# Side-chain swaps in a nanobody against a GrpB family protein

The target is a GrpB family protein from Bacteroidota.

Target sequence: MTNFIEPHKKEWKTEFDNLRRVLLKILDGYDVDIQHVGSTAISGLHAKPILDIDIIIENKHRLGEIAIELEKVGYQNRGEQGISGRFAFRQTSTLTPKTDHAKKWQKHHLYVCFADSLALKNHLLFRDALLLDEKLVEQYSLLKIRLTKENGMTRDKYTERKTDFIVSVLESLGLDKKELHKITSENCTDRL

Starting nanobody, numbered sequentially along the chain: QVQLQESGGGLVQPGGSLRLSCAASGSISNIYAMGWYRQAPGKQREQVATILGSRFTNYADSVKGRFTISRDNAKNTVYLQMNSLKPEDTAVYYCNARYLDDSGRPVDSWGQGTQVTVSS

Computed backbone of the complex, before any changes:
């Protein structure tokens, strides 16, 4: 598996900033916050070249309207997919989100998250911890590299192995047993 | 492959102070978290304080404002400064280190424990 993950690229921040600007225009009139999360948000961390983007909403009643606006520009609403308060939106093509000029976008996973969801809490806590600790970033990069080189590695096994580390880190950041159990049972760390 | 040695326990009066130390040896470059846990007779072991990487600390509610965890990276040693001690703090205190093993799995290593007794 020669290019499953790659070293961090500074261009990922620029690509996110461009997407954020466009998504804010698409969602003009809605009170949203848009965050770059996951491994591509963390300088020095090896990652799949797929951005993870959280649109954060305080008012849960706006979810339906926001979903409609995202669908108008080429996202497919995939729902929660078993993760409470995190709604997945899939690009239907590399031209999603649609703009006045056809533009090929960096591949990304888009989520709408309730501001009080455990999934969002996980995304932000893990990102913020790694952004401030180069040694943690190095350890997580080395783990990913090792996992991608193992013979017989499957997607499920890769996710399980990453989850063990991520859950251990989150526990050290103060998540309690109930939160950790929910994270494990829902696979809330799939994009970390 | 990580060995932990605690020290600094003892008998102290209510309101007193103690400083626990825990020295790590072995495969210390793989450690990503260290902490202190305690177990009183007849009770389950509980988290007291943890430090993730070099700077993120977390404390049990019962010790906030009284206990301080710190780490000396040069000596691979973690400390627990315990002030304003109460009889309820009486327990065996265990040092913990979390590290990735050769297979990349999280592993806990534990010290043998050091007794802290708070009594008048």
């Amino acid at each position: 598996m020669t290019n499953f993950i790659e070293p961090h690229k500074k261009e990922w921040k620029t690509e996110f900033d461009n997407l954020r600007r466009v998504l804010l225009k698409i969602l003009d009139g809605y009170d949203v916050d848009i965050q770059h999360v996951g491994s591509t948000a963390i300088s020095g961390l090896h990652a799949k070249p797929i951005l993870d983007i959280d649109i954060i909403i305080e008012n849960k009643h706006r979810l339906g309207e926001i979903a409609i606006e995202l669908e108008k520009v080429g996202y497919q609403n995939r729902g929660e997919q078993g993760i409470s308060g995190r709604f997945a939106f899939r690009q239907t093509s590399t031209l999603t989100p649609k703009t006045d000029h056809a533009k090929k976008w960096q591949k990304h996973h888009l989520y709408v998250c309730f501001a009080d969801s455990l999934a969002l809490k996980n995304h932000l806590l893990f990102r913020d911890a790694l952004l401030l600790d180069e040694k943690l970033v190095e350890q997580y990069s080395l783990l990913k590299i090792r996992l991608t080189k193992e013979n017989g590695m499957t997607r499920d096994k890769y996710t399980e192995r990453k989850t063990d580390f991520i859950v251990s880190v989150l526990e050290s950041l103060g998540l309690d047993k109930k939160e950790l159990h929910k994270i494990t049972s829902e696979n809330c760390t799939d994009r970390l | 492959q990580v060995q932990l040695q605690e020290s600094g326990g003892g008998l102290v009066q209510p309101g007193g102070s103690l400083r626990l130390s825990c020295a790590a040896s072995g495969s210390i470059s793989n450690i990503y978290a260290m902490g202190w846990y305690r177990q009183a007779p007849g009770k389950q072991r509980e988290q007291v304080a943890t430090i993730l990487g070099s700077r993120f600390t977390n404390y049990a509610d019962s010790v906030k404002g009284r206990f301080t965890i710190s780490r000396d990276n040069a000596k691979n040693t973690v400390y627990l400064q315990m002030n304003s001690l109460k009889p309820e703090d009486t327990a065996v205190y265990y040092c913990n280190a979390r590290y990735l093993d050769d297979s990349g799995r999280p592993v806990d290593s534990w010290g043998q424990g050091t007794q802290v007794t708070v009594s008048s």

All structures here are computer models, and the binding outcomes are predicted from them rather than measured.

## Y32F/L52I/S54D

The Y32F/L52I/S54D candidate outperforms the starting design in silico and becomes the parent sequence. In CDR1, F32 gives up the tyrosine's hydrogen bond to target S168 but still packs against F165, S168 and V169, and adds L136. This largely nonpolar patch plausibly suits a plain aromatic ring. In CDR2, I52 keeps target S172 and L173 while losing L136 and V169, and position 54 loses its backbone hydrogen bond to target D133. Elsewhere, binder I31 and Q47 gain hydrogen bonds to target Q139 and E171, respectively. No single swap can be credited.

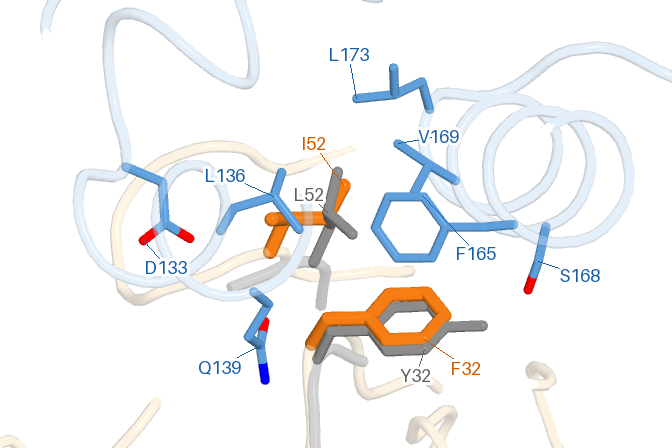
Y32F and L52I near target L136, F165, V169 and L173, with old side chains gray, new ones orange and target residues blue. In every panel, a dashed line is a polar contact in that particular model; the text counts only contacts that most of the models share.

## G53S/R98P/L100Q

G53S/R98P/L100Q ranks far lower than the parent sequence and has no reliable modeled pose. In the parent, R98 of CDR3 forms a salt bridge with target E171 and hydrogen bonds with S172 and the S168 backbone, none of which proline can supply. L100Q puts a polar amide where leucine lay against target F165, and G53S alters a CDR2 residue whose backbone bonded to target D133.

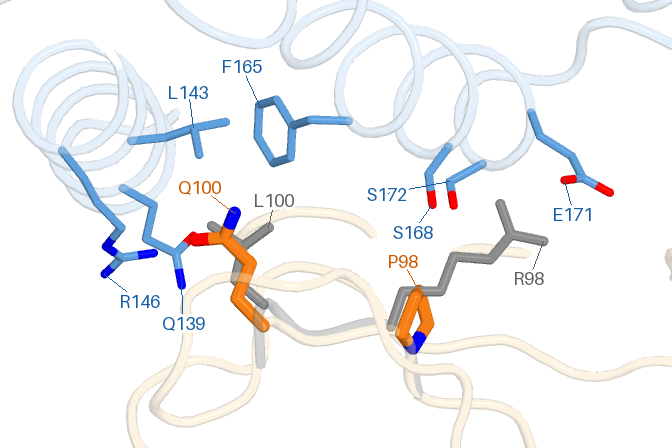
R98P and L100Q laid onto the parent's pose, near target F165, S168, E171 and S172.

## T50S/R98D/G104R

T50S/R98D/G104R is computed to be strongly unfavorable, and its placement on the target is uncertain. R98D sets a negative charge where arginine paired with target E171, a likely source of repulsion. T50S trims a CDR2 side chain that packed and hydrogen-bonded at target S172, while G104R adds bulk and positive charge where CDR3 grazed target L143 and R146.

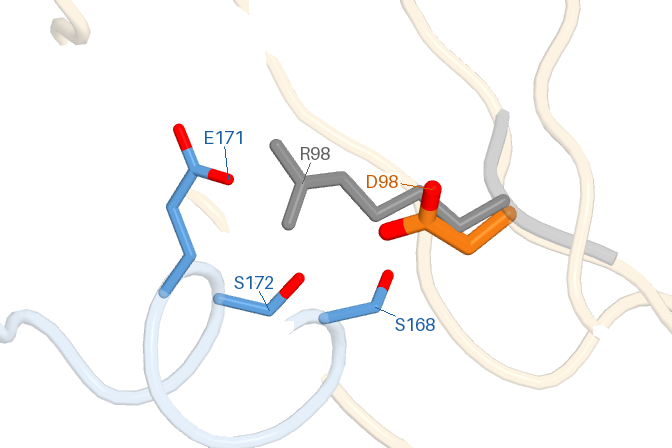
R98D laid onto the parent's pose, beside target S168, E171 and S172.

## F56Y/L100Q/D102N

The F56Y/L100Q/D102N candidate underperforms by a wide margin in silico and adopts a different pose. Position 56 in CDR2 leaves target L173 for K121 and L125. Q100 leaves target F165 for L131 and the A41 backbone, and position 102 shifts from the fringe of target R146 to that of K13. Making two nonpolar contact residues more polar may weaken the original site's hold.

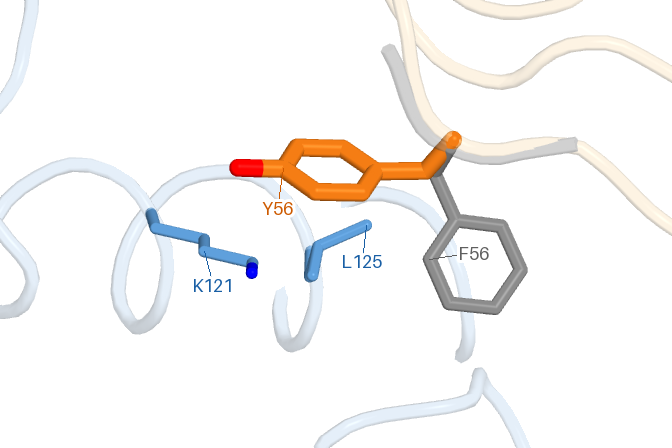
F56Y with the old binder laid onto the new pose, near target K121 and L125.

## N30S/F32W/R98Q

With N30S/F32W/R98Q, the design ranks much lower, and no dependable pose emerges. Glutamine at 98 can donate hydrogen bonds but lacks the charge to pair with target E171. Tryptophan may be too large for the space F32 occupied among target L136, F165, S168 and V169. Binder N30 contacted target Q139 through its backbone, so the effect of serine there is unclear.

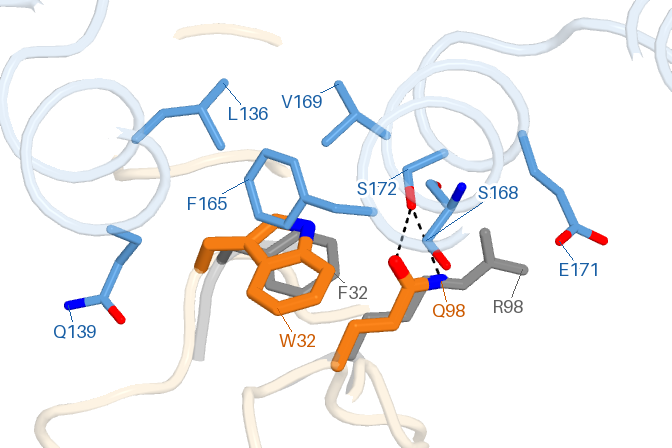
F32W and R98Q near target L136, F165, V169 and E171.

## F56M

F56M alone outperforms the parent sequence by a large margin in silico and is carried forward. F56 packed only against target L173, whereas M56 also reaches A129 and L132. A flexible, unbranched side chain probably fits this nonpolar patch between helices better than a rigid ring. Binder D54 also gains a backbone hydrogen bond to target D133, although their negative charges now lie close together.

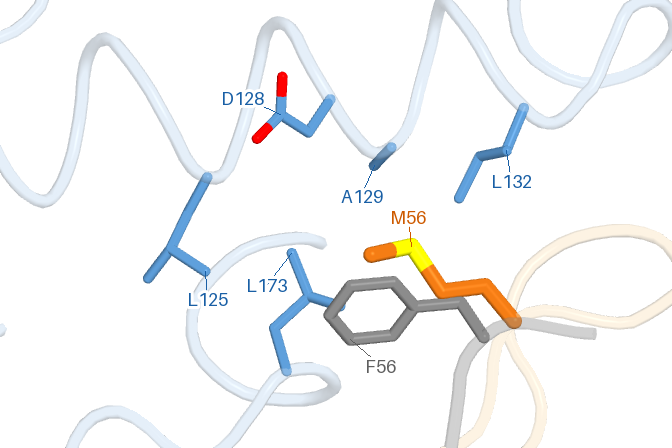
F56M among target A129, L132 and L173.

## F32R/R98L/S103D

F32R/R98L/S103D is computed to be highly unfavorable and yields no trustworthy pose. The swaps invert the chemistry of two sites: arginine brings charge to the patch around target F165 and V169, and leucine removes the charge facing target E171. S103D adds an acid where the CDR3 backbone bonded to target R161, and its own effect cannot be separated.

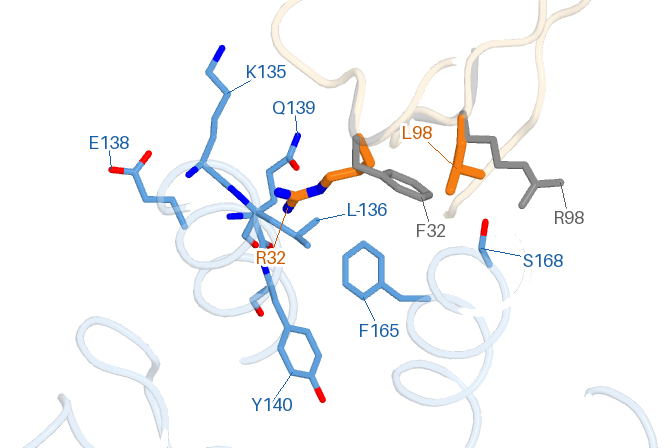
F32R and R98L laid onto the parent's pose, with target L136, Q139, F165 and S168.

## A33G/G53R/D102A

A33G/G53R/D102A ranks lower than the parent sequence. R53 gains a salt bridge with target D133 and packs against K135, A102 makes a backbone hydrogen bond to target R146, and G33 loses alanine's faint contact with target S172. However, binder M56 comes away from target L173, and the backbone bonds from binder I31 to Q139 and from D54 to D133 disappear. These losses may outweigh the new charge pair.

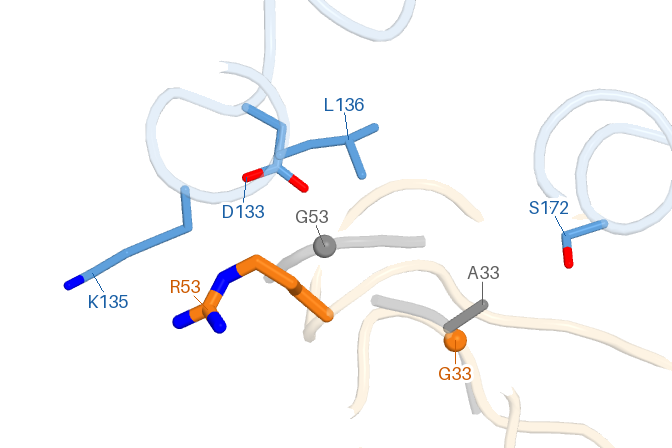
G53R and A33G near target D133, K135 and S172.

## I52L/D54R/M56F

In silico, I52L/D54R/M56F underperforms badly. Phenylalanine at 56 again holds only target L173, giving up A129 and L132, in line with the earlier single swap. L52 trades target S172 for V169. R54 removes the like-charge pairing with target D133 but also the salt bridge that D54 made with target K135. Binder Q47 and R55 lose hydrogen bonds to the target backbone as well.

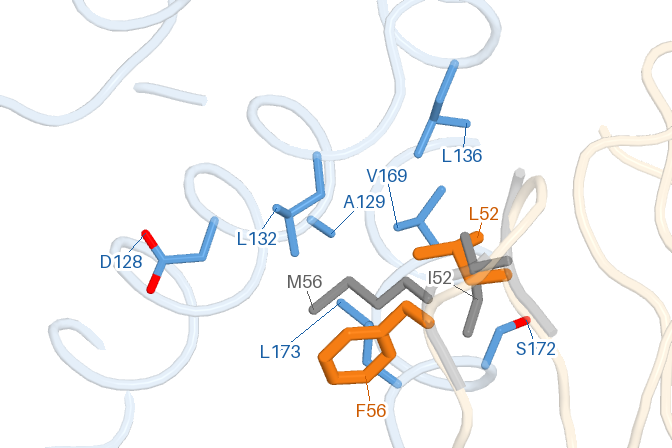
I52L and M56F near target A129, L132, V169 and L173.

## N58L

The single CDR2 swap N58L is computed to be unfavorable. Leucine packs against target L173 as asparagine did, so its greater hydrophobicity brings no new partner. Meanwhile, binder M56 loses L173 and picks up D133, and binder Q47 and T50 lose their hydrogen bonds to the backbone of target E171 and S172. Leucine appears to disturb its neighbors' fit.

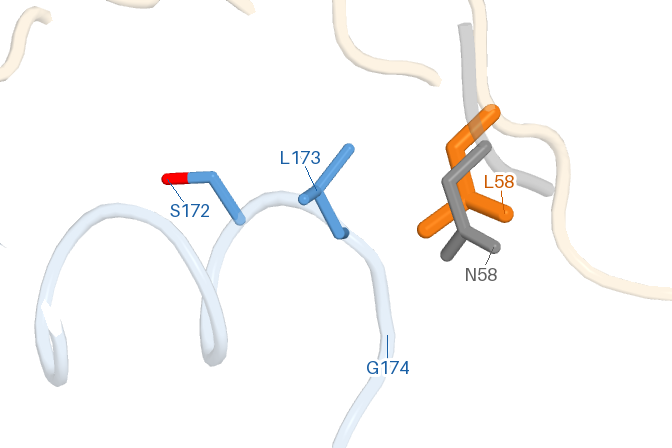
N58L beside target S172, L173 and G174.

## F32Y/T50N/N58D

F32Y/T50N/N58D ranks far below the parent sequence. Y32 restores the hydrogen bond to target S168 and keeps the ring's packing, and D58 still rests on target L173. N50, however, only brushes target S172, lacking threonine's bond to its backbone, and binder Q47 loses its bond to target E171. Those losses, or an acid against nonpolar L173, could account for the drop.

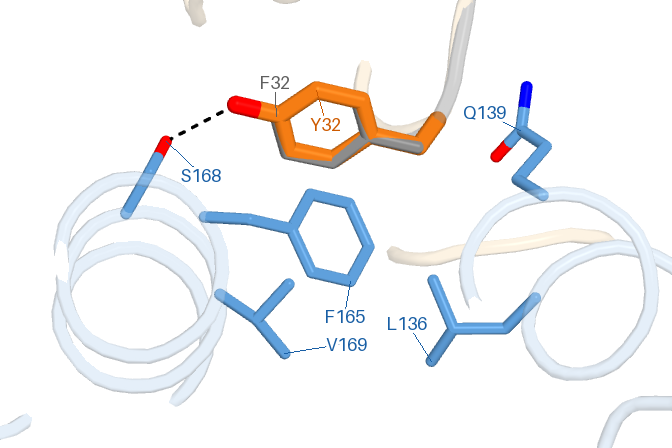
F32Y near target F165, S168 and V169.

## S29Q/M56Y/S103N

The S29Q/M56Y/S103N candidate underperforms in silico. Position 29 in CDR1 stays marginal to target Q139, Y56 packs against target A129, L132 and L173 as methionine did, and N103 retains the backbone bond to target R161. The contacts do not explain the decline, though a poorer fit for rings at 56 would agree with the phenylalanine results.

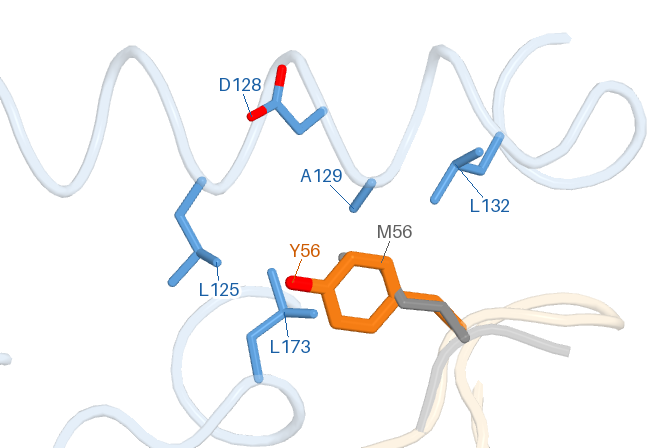
M56Y among target A129, L132 and L173.

## S29G/F32K/R55N

S29G/F32K/R55N is computed to be very unfavorable, and the model cannot place it with confidence. Lysine replaces the ring that covered target F165, S168 and V169, and burying its charge there is probably costly. R55N changes a CDR2 residue that hydrogen-bonded to the backbone of target L132, while S29G affects only a slight contact with target Q139.

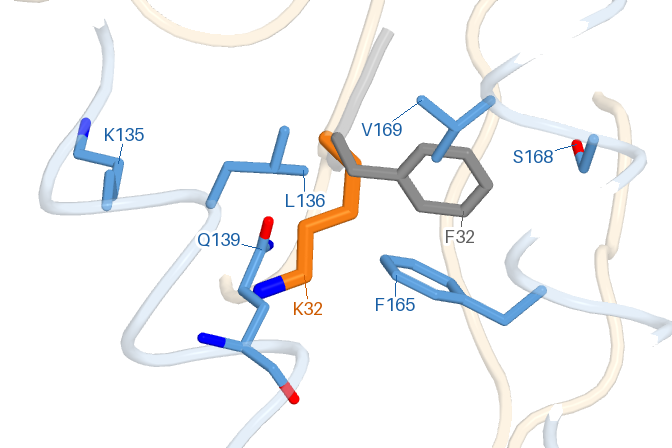
F32K laid onto the parent's pose, near target L136, F165 and V169.

## I31H/F32M/R98D

I31H/F32M/R98D ranks much lower, with its pose unresolved. Aspartate at 98 again replaces the partner of target E171 with a like charge. M32 stays nonpolar but lacks the flat ring that met target F165, and I31H alters a residue bonded through its backbone to target Q139. Because the charge reversal might suffice, this says little about either CDR1 swap.

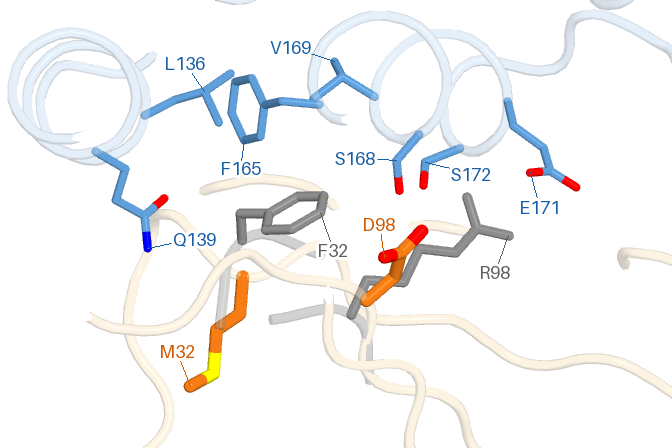
R98D and F32M laid onto the parent's pose, near target F165, S168 and E171.

## G53N/R98K/D102H

G53N/R98K/D102H outperforms the parent sequence in silico and takes its place. Where glycine scarcely reached target D133, N53 hydrogen-bonds to D133 and Q139 and packs against D133 and K135. A neutral amide seems well matched to this mix of charged and polar groups. K98 keeps the salt bridge to target E171 and packs on S168, but lacks arginine's hydrogen bonds. H102 remains peripheral to target R146. Binder D54 loses both its backbone bond to target D133 and the close like-charge contact.

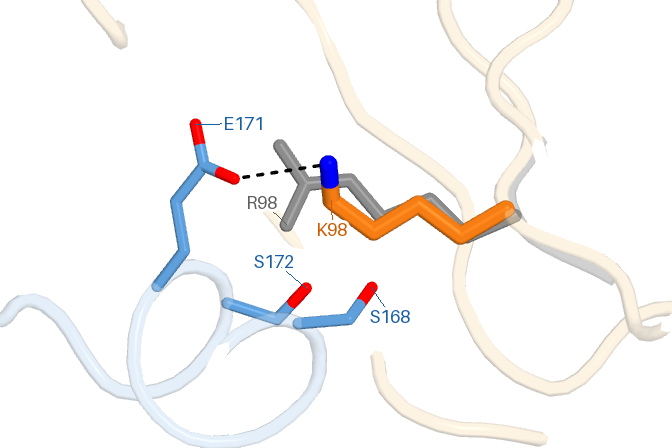
R98K beside target S168, E171 and S172.

## K98R

The reversal K98R ranks about level with the parent sequence, which keeps lysine. Arginine retains the E171 salt bridge and regains hydrogen bonds to target S168 and S172, while binder Q47 loses its bond to the E171 backbone. The shared positive charge thus seems to matter more than the extra bonds. The preceding gain probably came from G53N or D102H, and the contacts point toward G53N.

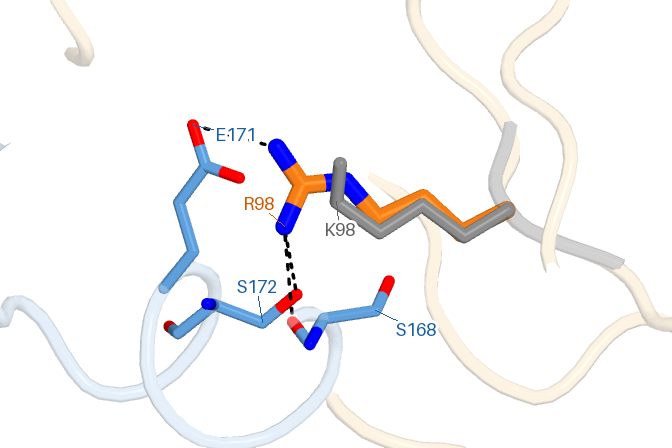
K98R beside target S168, E171 and S172.

## D101G/S103I/R105Y

D101G/S103I/R105Y underperforms severely in silico and has no credible pose. All three swaps lie in CDR3, where D101 grazed target R146, the S103 backbone bonded to target R161, and R105 packed against R161 despite their like charges. Removing that repulsion does not rescue the candidate. A flexible glycine and a branched isoleucine may alter the loop's shape.

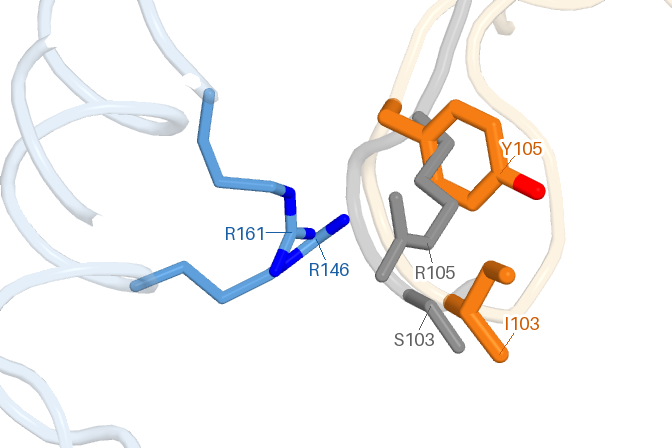
R105Y and S103I laid onto the parent's pose, near target R146 and R161.

## I52F/L100Y/R105Y

I52F/L100Y/R105Y is computed to be markedly unfavorable, again without a well-defined pose. Aromatic rings replace I52, which fitted among target L136, S172 and L173, L100, which lay against target F165, and R105, which flanked target R161. Crowding is a plausible cause, but no swap is isolated.

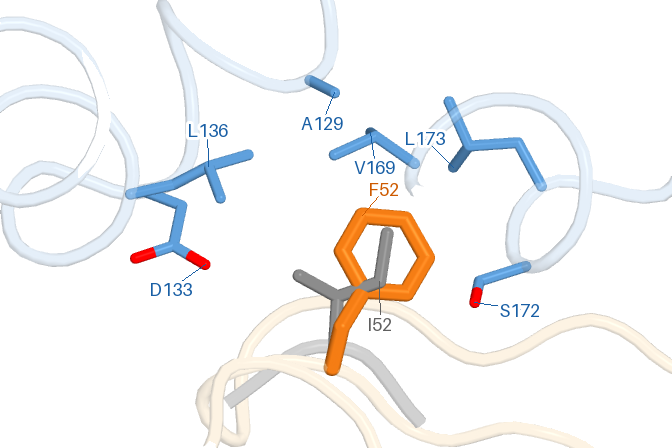
I52F laid onto the parent's pose, near target L136, V169, S172 and L173.

## The resulting design

The best design carries Y32F/L52I/G53N/S54D/F56M/R98K/D102H. It ranks far higher than the starting nanobody, and its interface is predicted with confidence.

Final sequence: QVQLQESGGGLVQPGGSLRLSCAASGSISNIFAMGWYRQAPGKQREQVATIINDRMTNYADSVKGRFTISRDNAKNTVYLQMNSLKPEDTAVYYCNAKYLDHSGRPVDSWGQGTQVTVSS

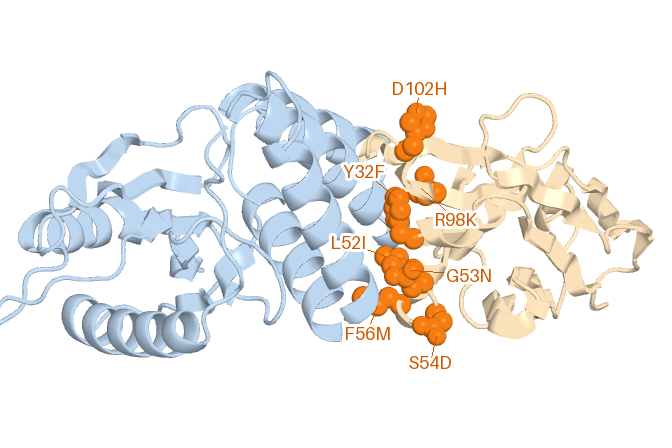
The whole final complex, with the target pale blue, the binder pale orange and side chains that differ from the start as orange spheres.

## What the predictions favor

The predictions favor nonpolar side chains of moderate size against the target's helices. Binder F32 and L100 cover target F165, I52 meets L136 and L173, and M56 spans A129, L132 and L173. Methionine over phenylalanine at 56 is the best-supported preference, since that swap is tested alone.

Around this core, the predictions favor lysine or arginine at binder 98, facing target E171, and, less certainly, asparagine at 53, bridging target D133 and Q139. They also favor keeping T50 against target S172, N58 against L173, and the CDR3 segment along R161.

Leucine at 58 and phenylalanine at 56 are best avoided. Candidates that remove the positive charge at 98, put a charge or tryptophan at 32, or place glutamine or tyrosine at 100 all rank far lower, though always in combination with other swaps. An added salt bridge or hydrogen bond does not by itself ensure better predicted binding, particularly when neighboring contacts are lost.